User: The target is a DUF768 domain-containing protein from Alphaproteobacteria.

Target sequence: MSQKAQQFVDDWIDTHIHAEGYQPEGDNSEAAMRAEQCRAMAEIQGISHSEIEESVGDLVGYMADAIERANDAEIQRLSAKDD

Starting antibody Fv, numbered sequentially along each chain: VH: DVQLQESGPSLVKPSQTLSLTCSVTGDSVSKGFWSWIRKFPGNRLEYMGYVLGNGYIYYNPSLKSRISITRDTSKNQYYLDLNSVTTEDTATYYCANNRLRYWGQGTLVTVSA VL: DIVLTQSPATLSVTPGNSVSLSCRASQSVRERLHWYQQKSHESPRLLIKFASTRLSGIPSRFSGSGSGTDFTLSINSVETEDFGMYFCQQSGRSPYTFGGGTKLEIK

The predicted pose of the binder on its target:
């Protein structure tokens, strides 16, 4: 159960969390928005909010890390290209 | 240049509420993650919780019945309240922001009769 | 809760030599593992985030590697300013937890 929830969340992040053009103001509004979007899609797949909580705990914090990682990867990619 | 500084009493009696303030300069508490961490004697660190700029809160389940983290955007401060303290709550308390990138200096709070 | 076990507890080294510090998680945290340095009378300082991403301003002699459950912080050619405590911290599952630390000291 929590294995499925963990995999769903990580796959959703891989698909939806990218460093793209327009950034919302403040990190916290994007993280909360992405957590809500992920929960909504999980519900459609029959994965409950409690299953997500049992797998990753606090989904808002989990998304904030994912967003930061995506932004870091894009910065690193752009730096390597400039050489 | 982000700076955080803890303030509050250094001595609290058992059963009272431990209340600390984190004053922030160089960034707004209305955005980002604003955390409290404590370090016990013997170098054990514990993540206590955070408040998000929009008001979302997360508390460590081990503290959930006793902890409150709040913010005041007009003063650019956020706060820790820990209820019903015991001597086991003696620790250095740190405020920190955004995935623990910037930390305050830390303040030692001793819980003693 | 995810337990992070750091080893060794103490590491004595002569400046100029290289060291590796270990952090092992009780279950996978993928790459969500971060390293901090804390010198005497100072606050913790974030060195490495997400297992291997060095923060700006951190000397290149610091590097991190690993994923899943086994992580390493490497310091090439240790300098006298590097002595102090090193902690790992995971954000793969809340509550976020810290390791017990490794003390890096002069031999």
């Amino acid at each position: 159960m929590s294995q499925k929830a963990q995999q769903f969340v990580d796959d959703w992040i891989d698909t939806h969390i990218h460093a793209e053009g327009y950034q919302p103001e403040g990190d916290n509004s994007e993280a909360a928005m992405r957590a809500e979007q992920c929960r909504a899609m999980a519900e459609i797949q029959g994965i409950s909010h409690s299953e997500i909580e049992e797998s990753v705990g606090d989904l808002v914090g989990y998304m904030a890390d994912a967003i930061e990682r995506a932004n870091d990867a894009e910065i690193q990619r752009l730096s390597a290209k400039d050489d | 240049d982000v700076q955080l500084q803890e303030s509050g009493p250094s001595l609290v009696k058992p059963s009272q509420t431990l209340s600390l303030t984190c004053s922030v300069t160089g960034d707004s508490v209305s955005k980002g993650f604003w955390s409290w961490i404590r370090k016990f004697p013997g170098n054990r660190l514990e993540y206590m919780g955070y408040v998000l700029g929009n008001g979302y809160i997360y508390y460590n389940p081990s503290l959930k019945s006793r902890i409150s983290i709040t913010r005041d955007t007009s003063k650019n401060q956020y706060y820790l309240d820990l209820n019903s303290v015991t001597t086991e709550d003696t620790a250095t308390y740190y405020c920190a922001n955004n995935r623990l990138r910037y930390w305050g200096q830390g303040t030692l709070v001793t819980v003693s009769a | 809760d995810i337990v992070l076990t750091q080893s060794p507890a103490t590491l004595s080294v002569t400046p100029g030599n290289s060291v590796s510090l270990s952090c092992r998680a009780s279950q996978s945290v993928r790459e969500r593992l971060h390293w901090y340095q804390q010198k005497s009378h100072e606050s913790p300082r974030l060195l490495i985030k997400f297992a291997s991403t060095r923060l700006s301003g951190i000397p290149s002699r610091f590097s991190g590697s690993g994923s899943g459950t086994d992580f390493t912080l490497s310091i090439n050619s240790v300098e006298t300013e590097d002595f102090g405590m090193y902690f790992c911290q995971q954000s793969g599952r809340s509550p976020y937890t810290f390791g017990g630390g490794t003390k890096l000291e002069i031999k």

Advisor: All structures and binding outcomes here are computed predictions, not measurements.

User: What does VH G32L/VL F50M do in the first trial?

Advisor: VH G32 grazes target N28, and VL F50 rests against target D65, E68 and R69. The pair is predicted to impair binding severely, so the starting design remains the current lead. No reliable pose emerges, and either mutation could be responsible.

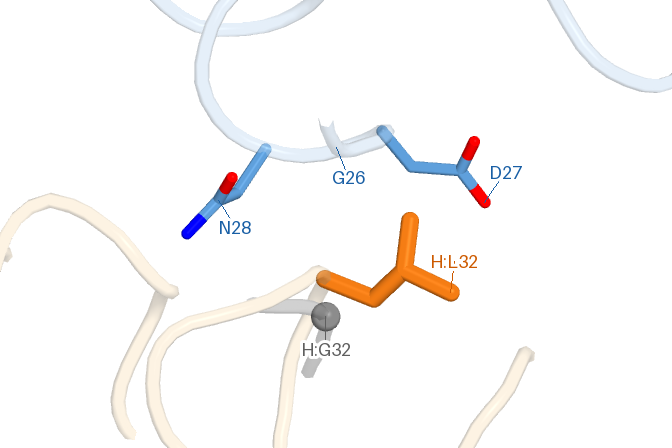
VH G32L is overlaid on the earlier pose near target G26, D27 and N28, with the old side chain gray, the new one orange and target residues blue. Here and below, any dashes link polar atoms that lie close in one sampled model; the text counts only contacts that most of the models share.

User: What about VH Y56G/VL R32E?

Advisor: VH Y56 hydrogen-bonds to target D58 and touches V60. VL R32 lies against target Y62, hydrogen-bonds to its backbone and forms a salt bridge with D65. The modelled interface deteriorates sharply, leaving no dependable pose. Removing a ring and placing an acid near target D65 may both contribute.

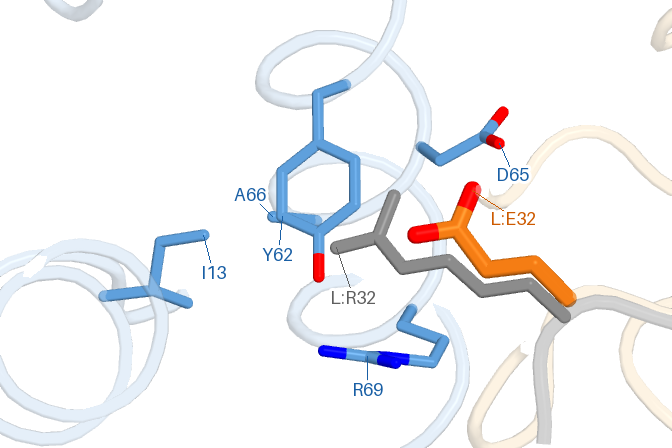
VL R32E is overlaid on the earlier pose near target Y62, D65 and R69.

User: And VH Y56H/VL G92I?

Advisor: VH Y56 meets target D58 and V60, while VL G92 only brushes target V56 and Y62. This variant is less likely to bind, by the model. The histidine keeps the V60 contact without the D58 hydrogen bond, and the isoleucine leans on Y62. The lost bond may matter, although VL Y96 gains one to D58, and neither mutation is isolated.

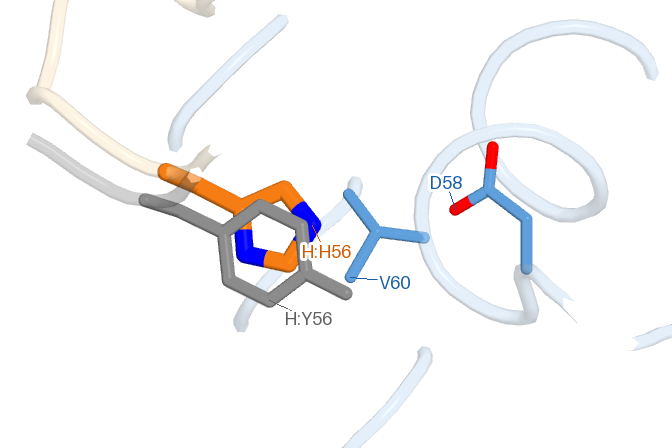
VH Y56H is shown with target D58 and V60.

User: How does VH G53Q/VL R32F fare?

Advisor: VH G53 skims target N28, and VL R32 engages target Y62 and D65. The mutations are predicted to destabilize the complex greatly. Without a trustworthy pose, contacts cannot explain why.

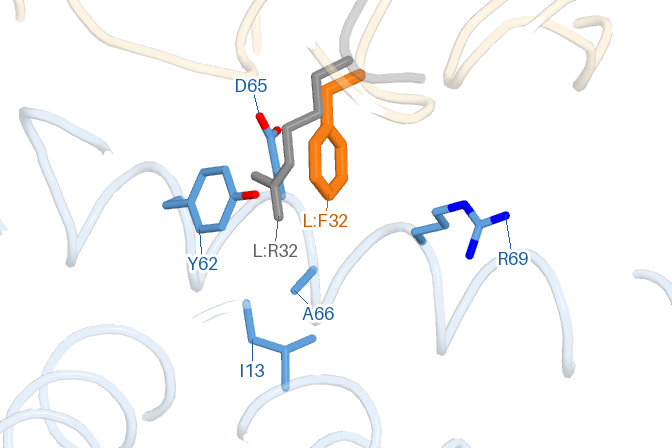
VL R32F is shown with target Y62, D65 and R69.

User: What happens with VL F50R alone?

Advisor: The VL F50 ring lies across target D65, E68 and R69. Replacing it is predicted to impair binding heavily, and no pose is convincing. Despite the nearby acids, this spot may need a flat packing surface, and target R69 could repel an arginine.

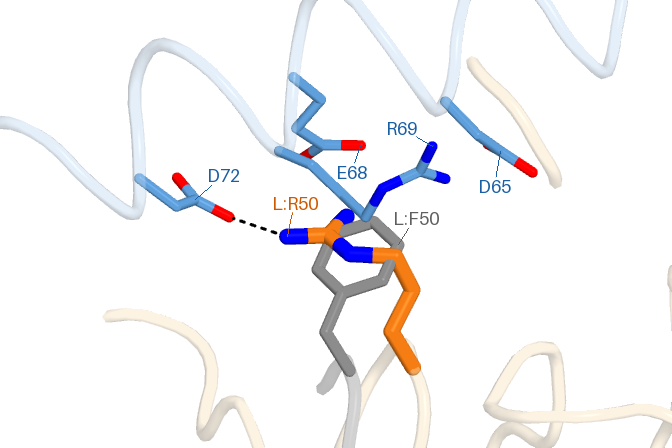
VL F50R is shown with target D65, E68, R69 and D72.

User: What about VH Y58F?

Advisor: VH Y58 sits against target D58. With its hydroxyl removed, the modelled interface deteriorates. The ring still meets D58, and VL R93 and VL S94 gain contacts, but VH R99 loses its salt bridge to target E68. The cost may therefore be indirect.

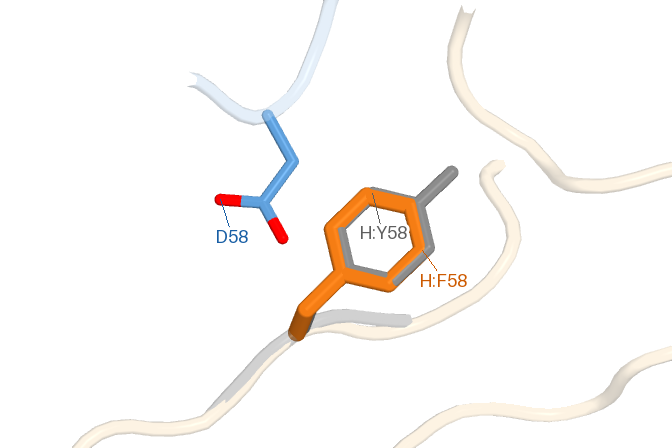
VH Y58F is shown beside target D58.

User: And VH G53P/VL R32Y?

Advisor: VH G53 lightly touches target N28, while VL R32 holds target Y62 and D65. By the model, this variant is far less likely to bind, and the starting design stays the current lead. There is no reliable pose to inspect. Proline could distort its loop, or a rigid ring could fit poorly at VL 32.

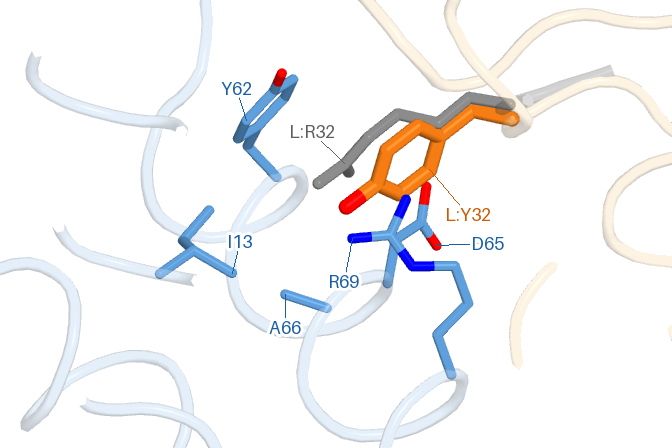
VL R32Y is overlaid on the earlier pose near target Y62, D65 and R69.

User: What does VL R32Q do?

Advisor: It replaces the same arginine, which contacts target Y62 and pairs with D65. The mutation is predicted to improve binding, and this variant becomes the current lead. Glutamine only grazes target D65 and R69, while VH R101 gains a salt bridge to target E25 and VL R93 a hydrogen bond to the target S55 backbone.

A neutral, flexible side chain may sit more easily between target D65 and R69 than a charge or a ring. However, glutamate, phenylalanine and tyrosine each came with a second mutation, which clouds that comparison.

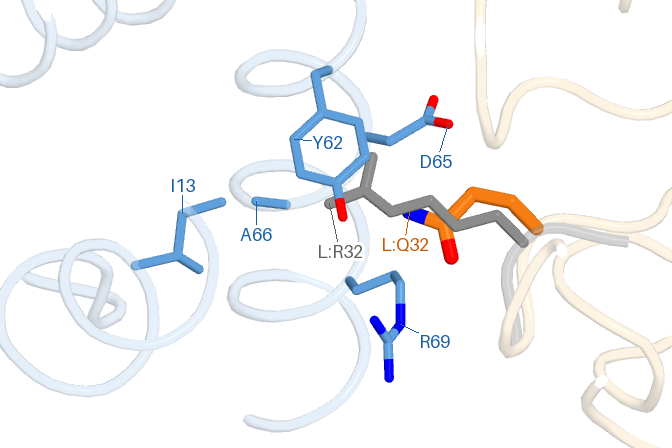
VL R32Q is shown with target Y62, D65 and R69.

User: How about VH L52Y?

Advisor: VH L52 rests on target N28. The modelled interface improves, so the mutation joins VL R32Q in the current lead. Tyrosine reaches target S29, A31, A32 and V60 and hydrogen-bonds to the backbone of E30 and A31. Broader packing probably outweighs the loss of the VH R101 salt bridge.

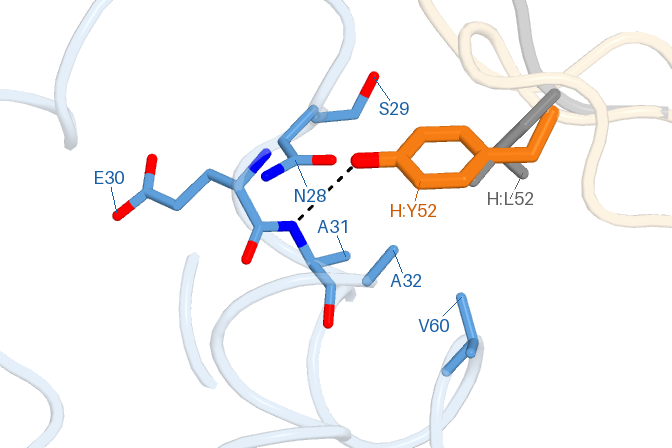
VH L52Y is shown with target N28 through A32 and V60.

User: What follows from VH Y52F?

Advisor: VH Y52 has the packing and backbone bonds just described. Predicted binding is about the same, and tyrosine stays. In a shifted pose, phenylalanine meets target N28, V60, G61 and A64, suggesting that the ring matters more than the hydroxyl.

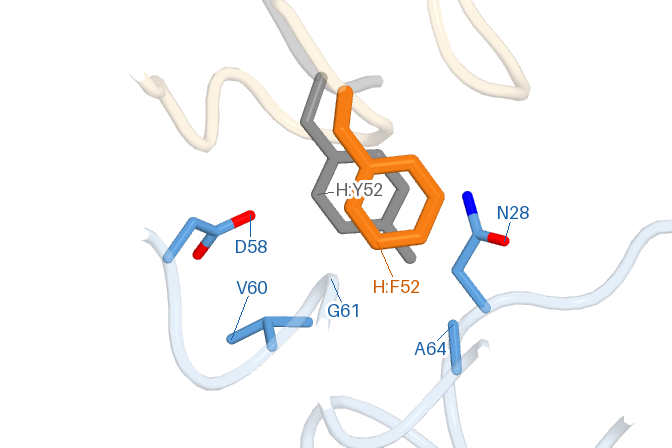
VH Y52F is shown near target N28, V60, G61 and A64, with the old binder overlaid on the new pose.

User: And VH G53S/VL S91T?

Advisor: VH G53 now has no persistent target contact, and VL S91 hydrogen-bonds to target D65. The predicted stability of the complex hardly changes, so neither mutation is kept. The new serine finds no steady partner, and threonine just brushes target Y62 and D65. As the pose shifts, added packing elsewhere may offset the lost hydrogen bonds.

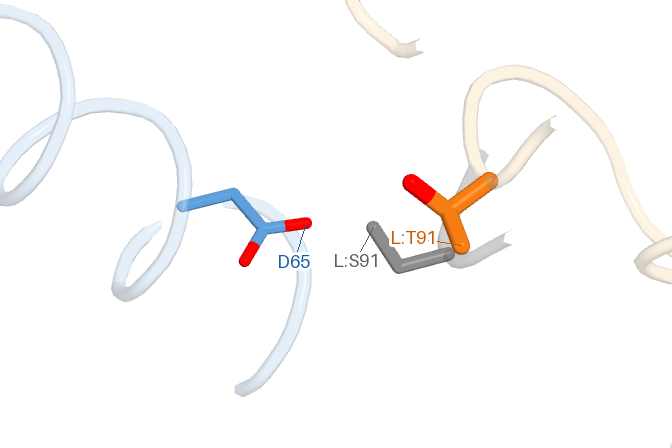
VL S91T is shown beside target D65.

User: What about VL E31M?

Advisor: VL E31 lies against target R69 in a salt bridge. The variant is about as likely to bind, by the model, and the current lead stands. Methionine makes no lasting contact, so that bridge appears dispensable, perhaps because water competes well for both charges.

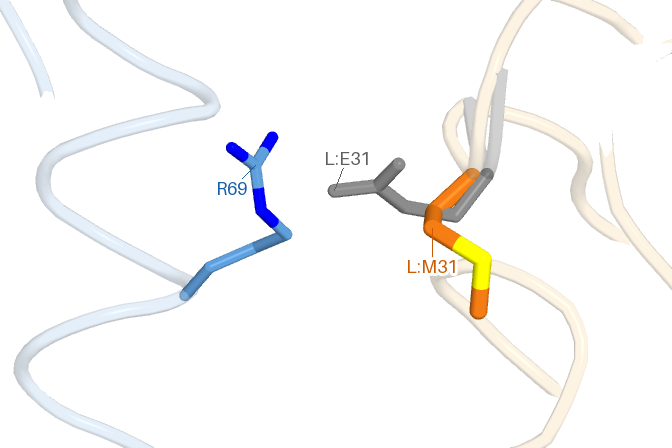
VL E31M is shown beside target R69.

User: How does VH Y50F/VH Y56I fare?

Advisor: Both tyrosines hydrogen-bond to target D58. VH Y50 also presses against it and bonds to the target G61 backbone, while VH Y56 touches target V60. The pair is predicted to destabilize the complex severely, with no credible pose. Losing both hydroxyls near D58 is a plausible cause, though their shares are unknown.

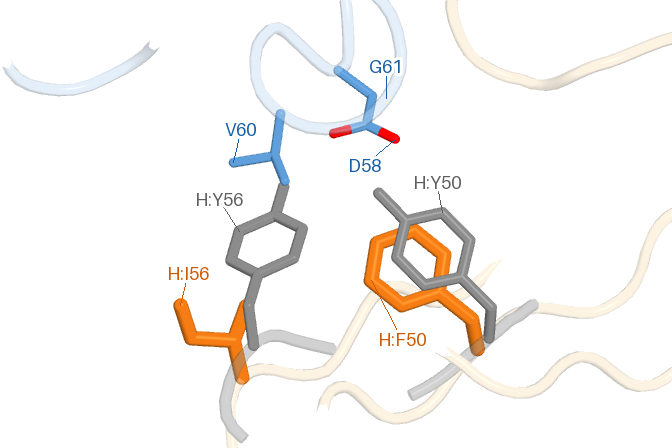
VH Y50F/VH Y56I is overlaid on the earlier pose near target D58, V60 and G61.

User: What does VH F33R/VH G53I do?

Advisor: VH F33 sits against target V60 and A64, and VH G53 has no steady partner. The pair is predicted to stabilize the complex, and both mutations enter the current lead. In a shifted pose, arginine touches target G61 and forms a salt bridge with D65. Isoleucine covers target G26 and N28, its backbone hydrogen-bonding to N28, and VH R99 gains a salt bridge to target E68. Charge pairing and loop packing may both help, but this trial cannot separate them.

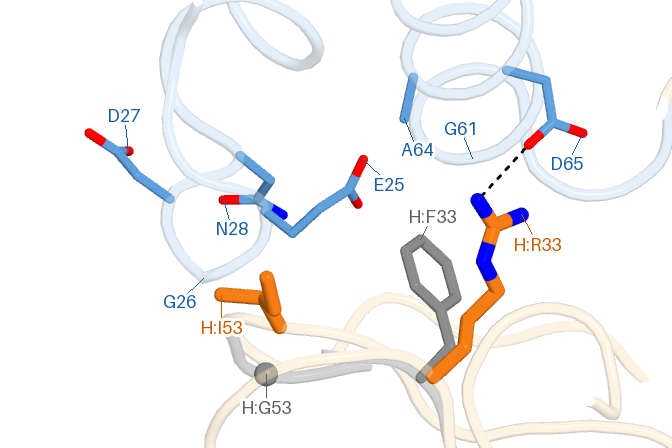
VH F33R/VH G53I is shown near target G26, N28, G61 and D65, with the old binder overlaid on the new pose.

User: And VH Y52D?

Advisor: VH Y52 now spans target N28, V60, G61 and A64. The modelled interface deteriorates greatly. The pose moves, aspartate holds no steady contact, and VH R33 leaves target G61. A short acid probably cannot replace the ring's packing, especially against an acidic target.

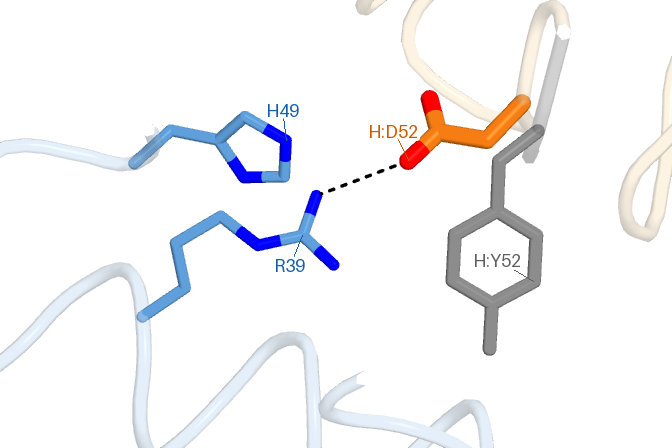
VH Y52D is shown with target R39 and H49, with the old binder overlaid on the new pose.

User: What about VL T53K?

Advisor: VL T53 scarcely reaches target D72. Predicted binding is essentially unchanged, so threonine stays. Lysine rests against D72 without forming a salt bridge, which may be why it adds little.

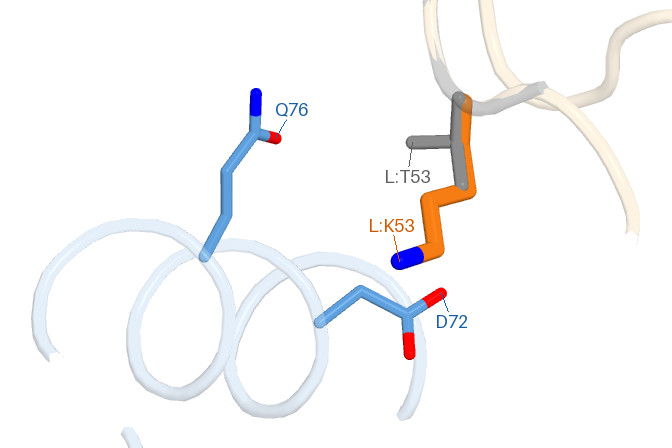
VL T53K is shown with target D72 and Q76.

User: What happens with VL K49H?

Advisor: VL K49, a framework residue, forms salt bridges with target E68 and D72. The mutation is predicted to impair binding greatly and is not kept. Histidine makes only a hydrogen bond to D72, and VH contacts around target D58 and G61 rearrange. Shorter and mostly uncharged, it probably cannot hold both acids.

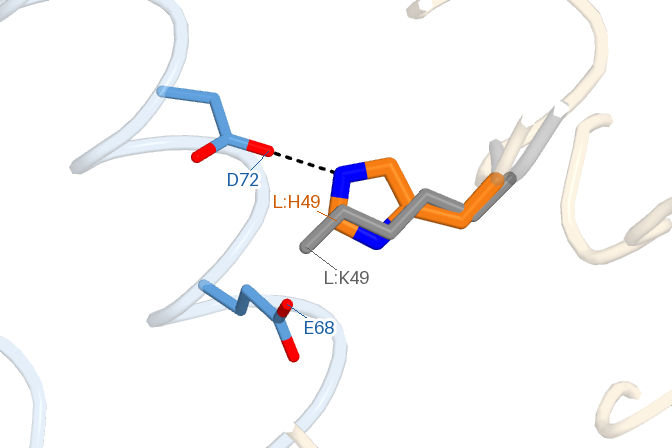
VL K49H is shown with target E68 and D72.

User: Which design is best overall?

Advisor: The current lead, carrying VH F33R/VH L52Y/VH G53I/VL R32Q, is far more likely to bind than the starting design, by the model, and its interface is predicted with confidence.

Final sequences: VH: DVQLQESGPSLVKPSQTLSLTCSVTGDSVSKGRWSWIRKFPGNRLEYMGYVYINGYIYYNPSLKSRISITRDTSKNQYYLDLNSVTTEDTATYYCANNRLRYWGQGTLVTVSA VL: DIVLTQSPATLSVTPGNSVSLSCRASQSVREQLHWYQQKSHESPRLLIKFASTRLSGIPSRFSGSGSGTDFTLSINSVETEDFGMYFCQQSGRSPYTFGGGTKLEIK

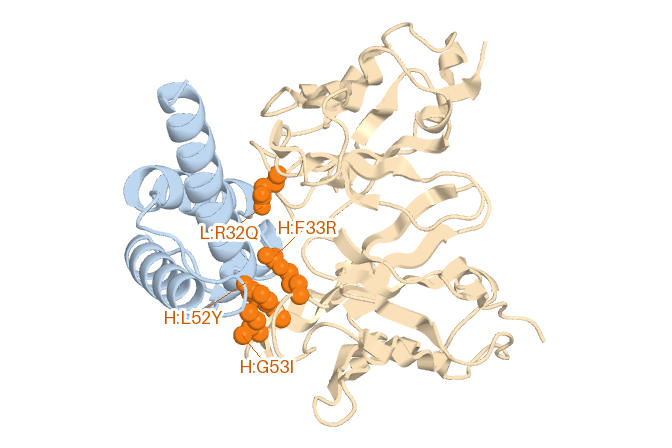
The final complex is shown with the target pale blue, the binder pale orange and side chains that differ from the start as orange spheres.

User: What does this target want from a binder?

Advisor: The predictions favor positive charges facing the acids of one target helix: VH R33 and VH R99 at D65, VH R99 and VL K49 at E68, and VL K49 at D72. Near target R69, they instead prefer a ring at VL 50 and neutral glutamine at VL 32, which hydrogen-bonds to target D65 and R69 in the final model.

They also favor an aromatic residue at VH 52, over target N28, V60, G61 and A64, and tyrosines at VH 50, 56 and 58 around target G57, D58 and V60. VH I53 adds packing on the target G26–N28 stretch, though its benefit is seen only together with VH R33. VL R30 pairs with target D10 and D14, but no trial tests it.

The models argue against an acid at VH 52, histidine at VL 49, arginine at VL 50 and stripping hydroxyls from the tyrosines around target D58. Even on this acidic surface, positive charge seems to help predicted binding mainly where it forms a salt bridge.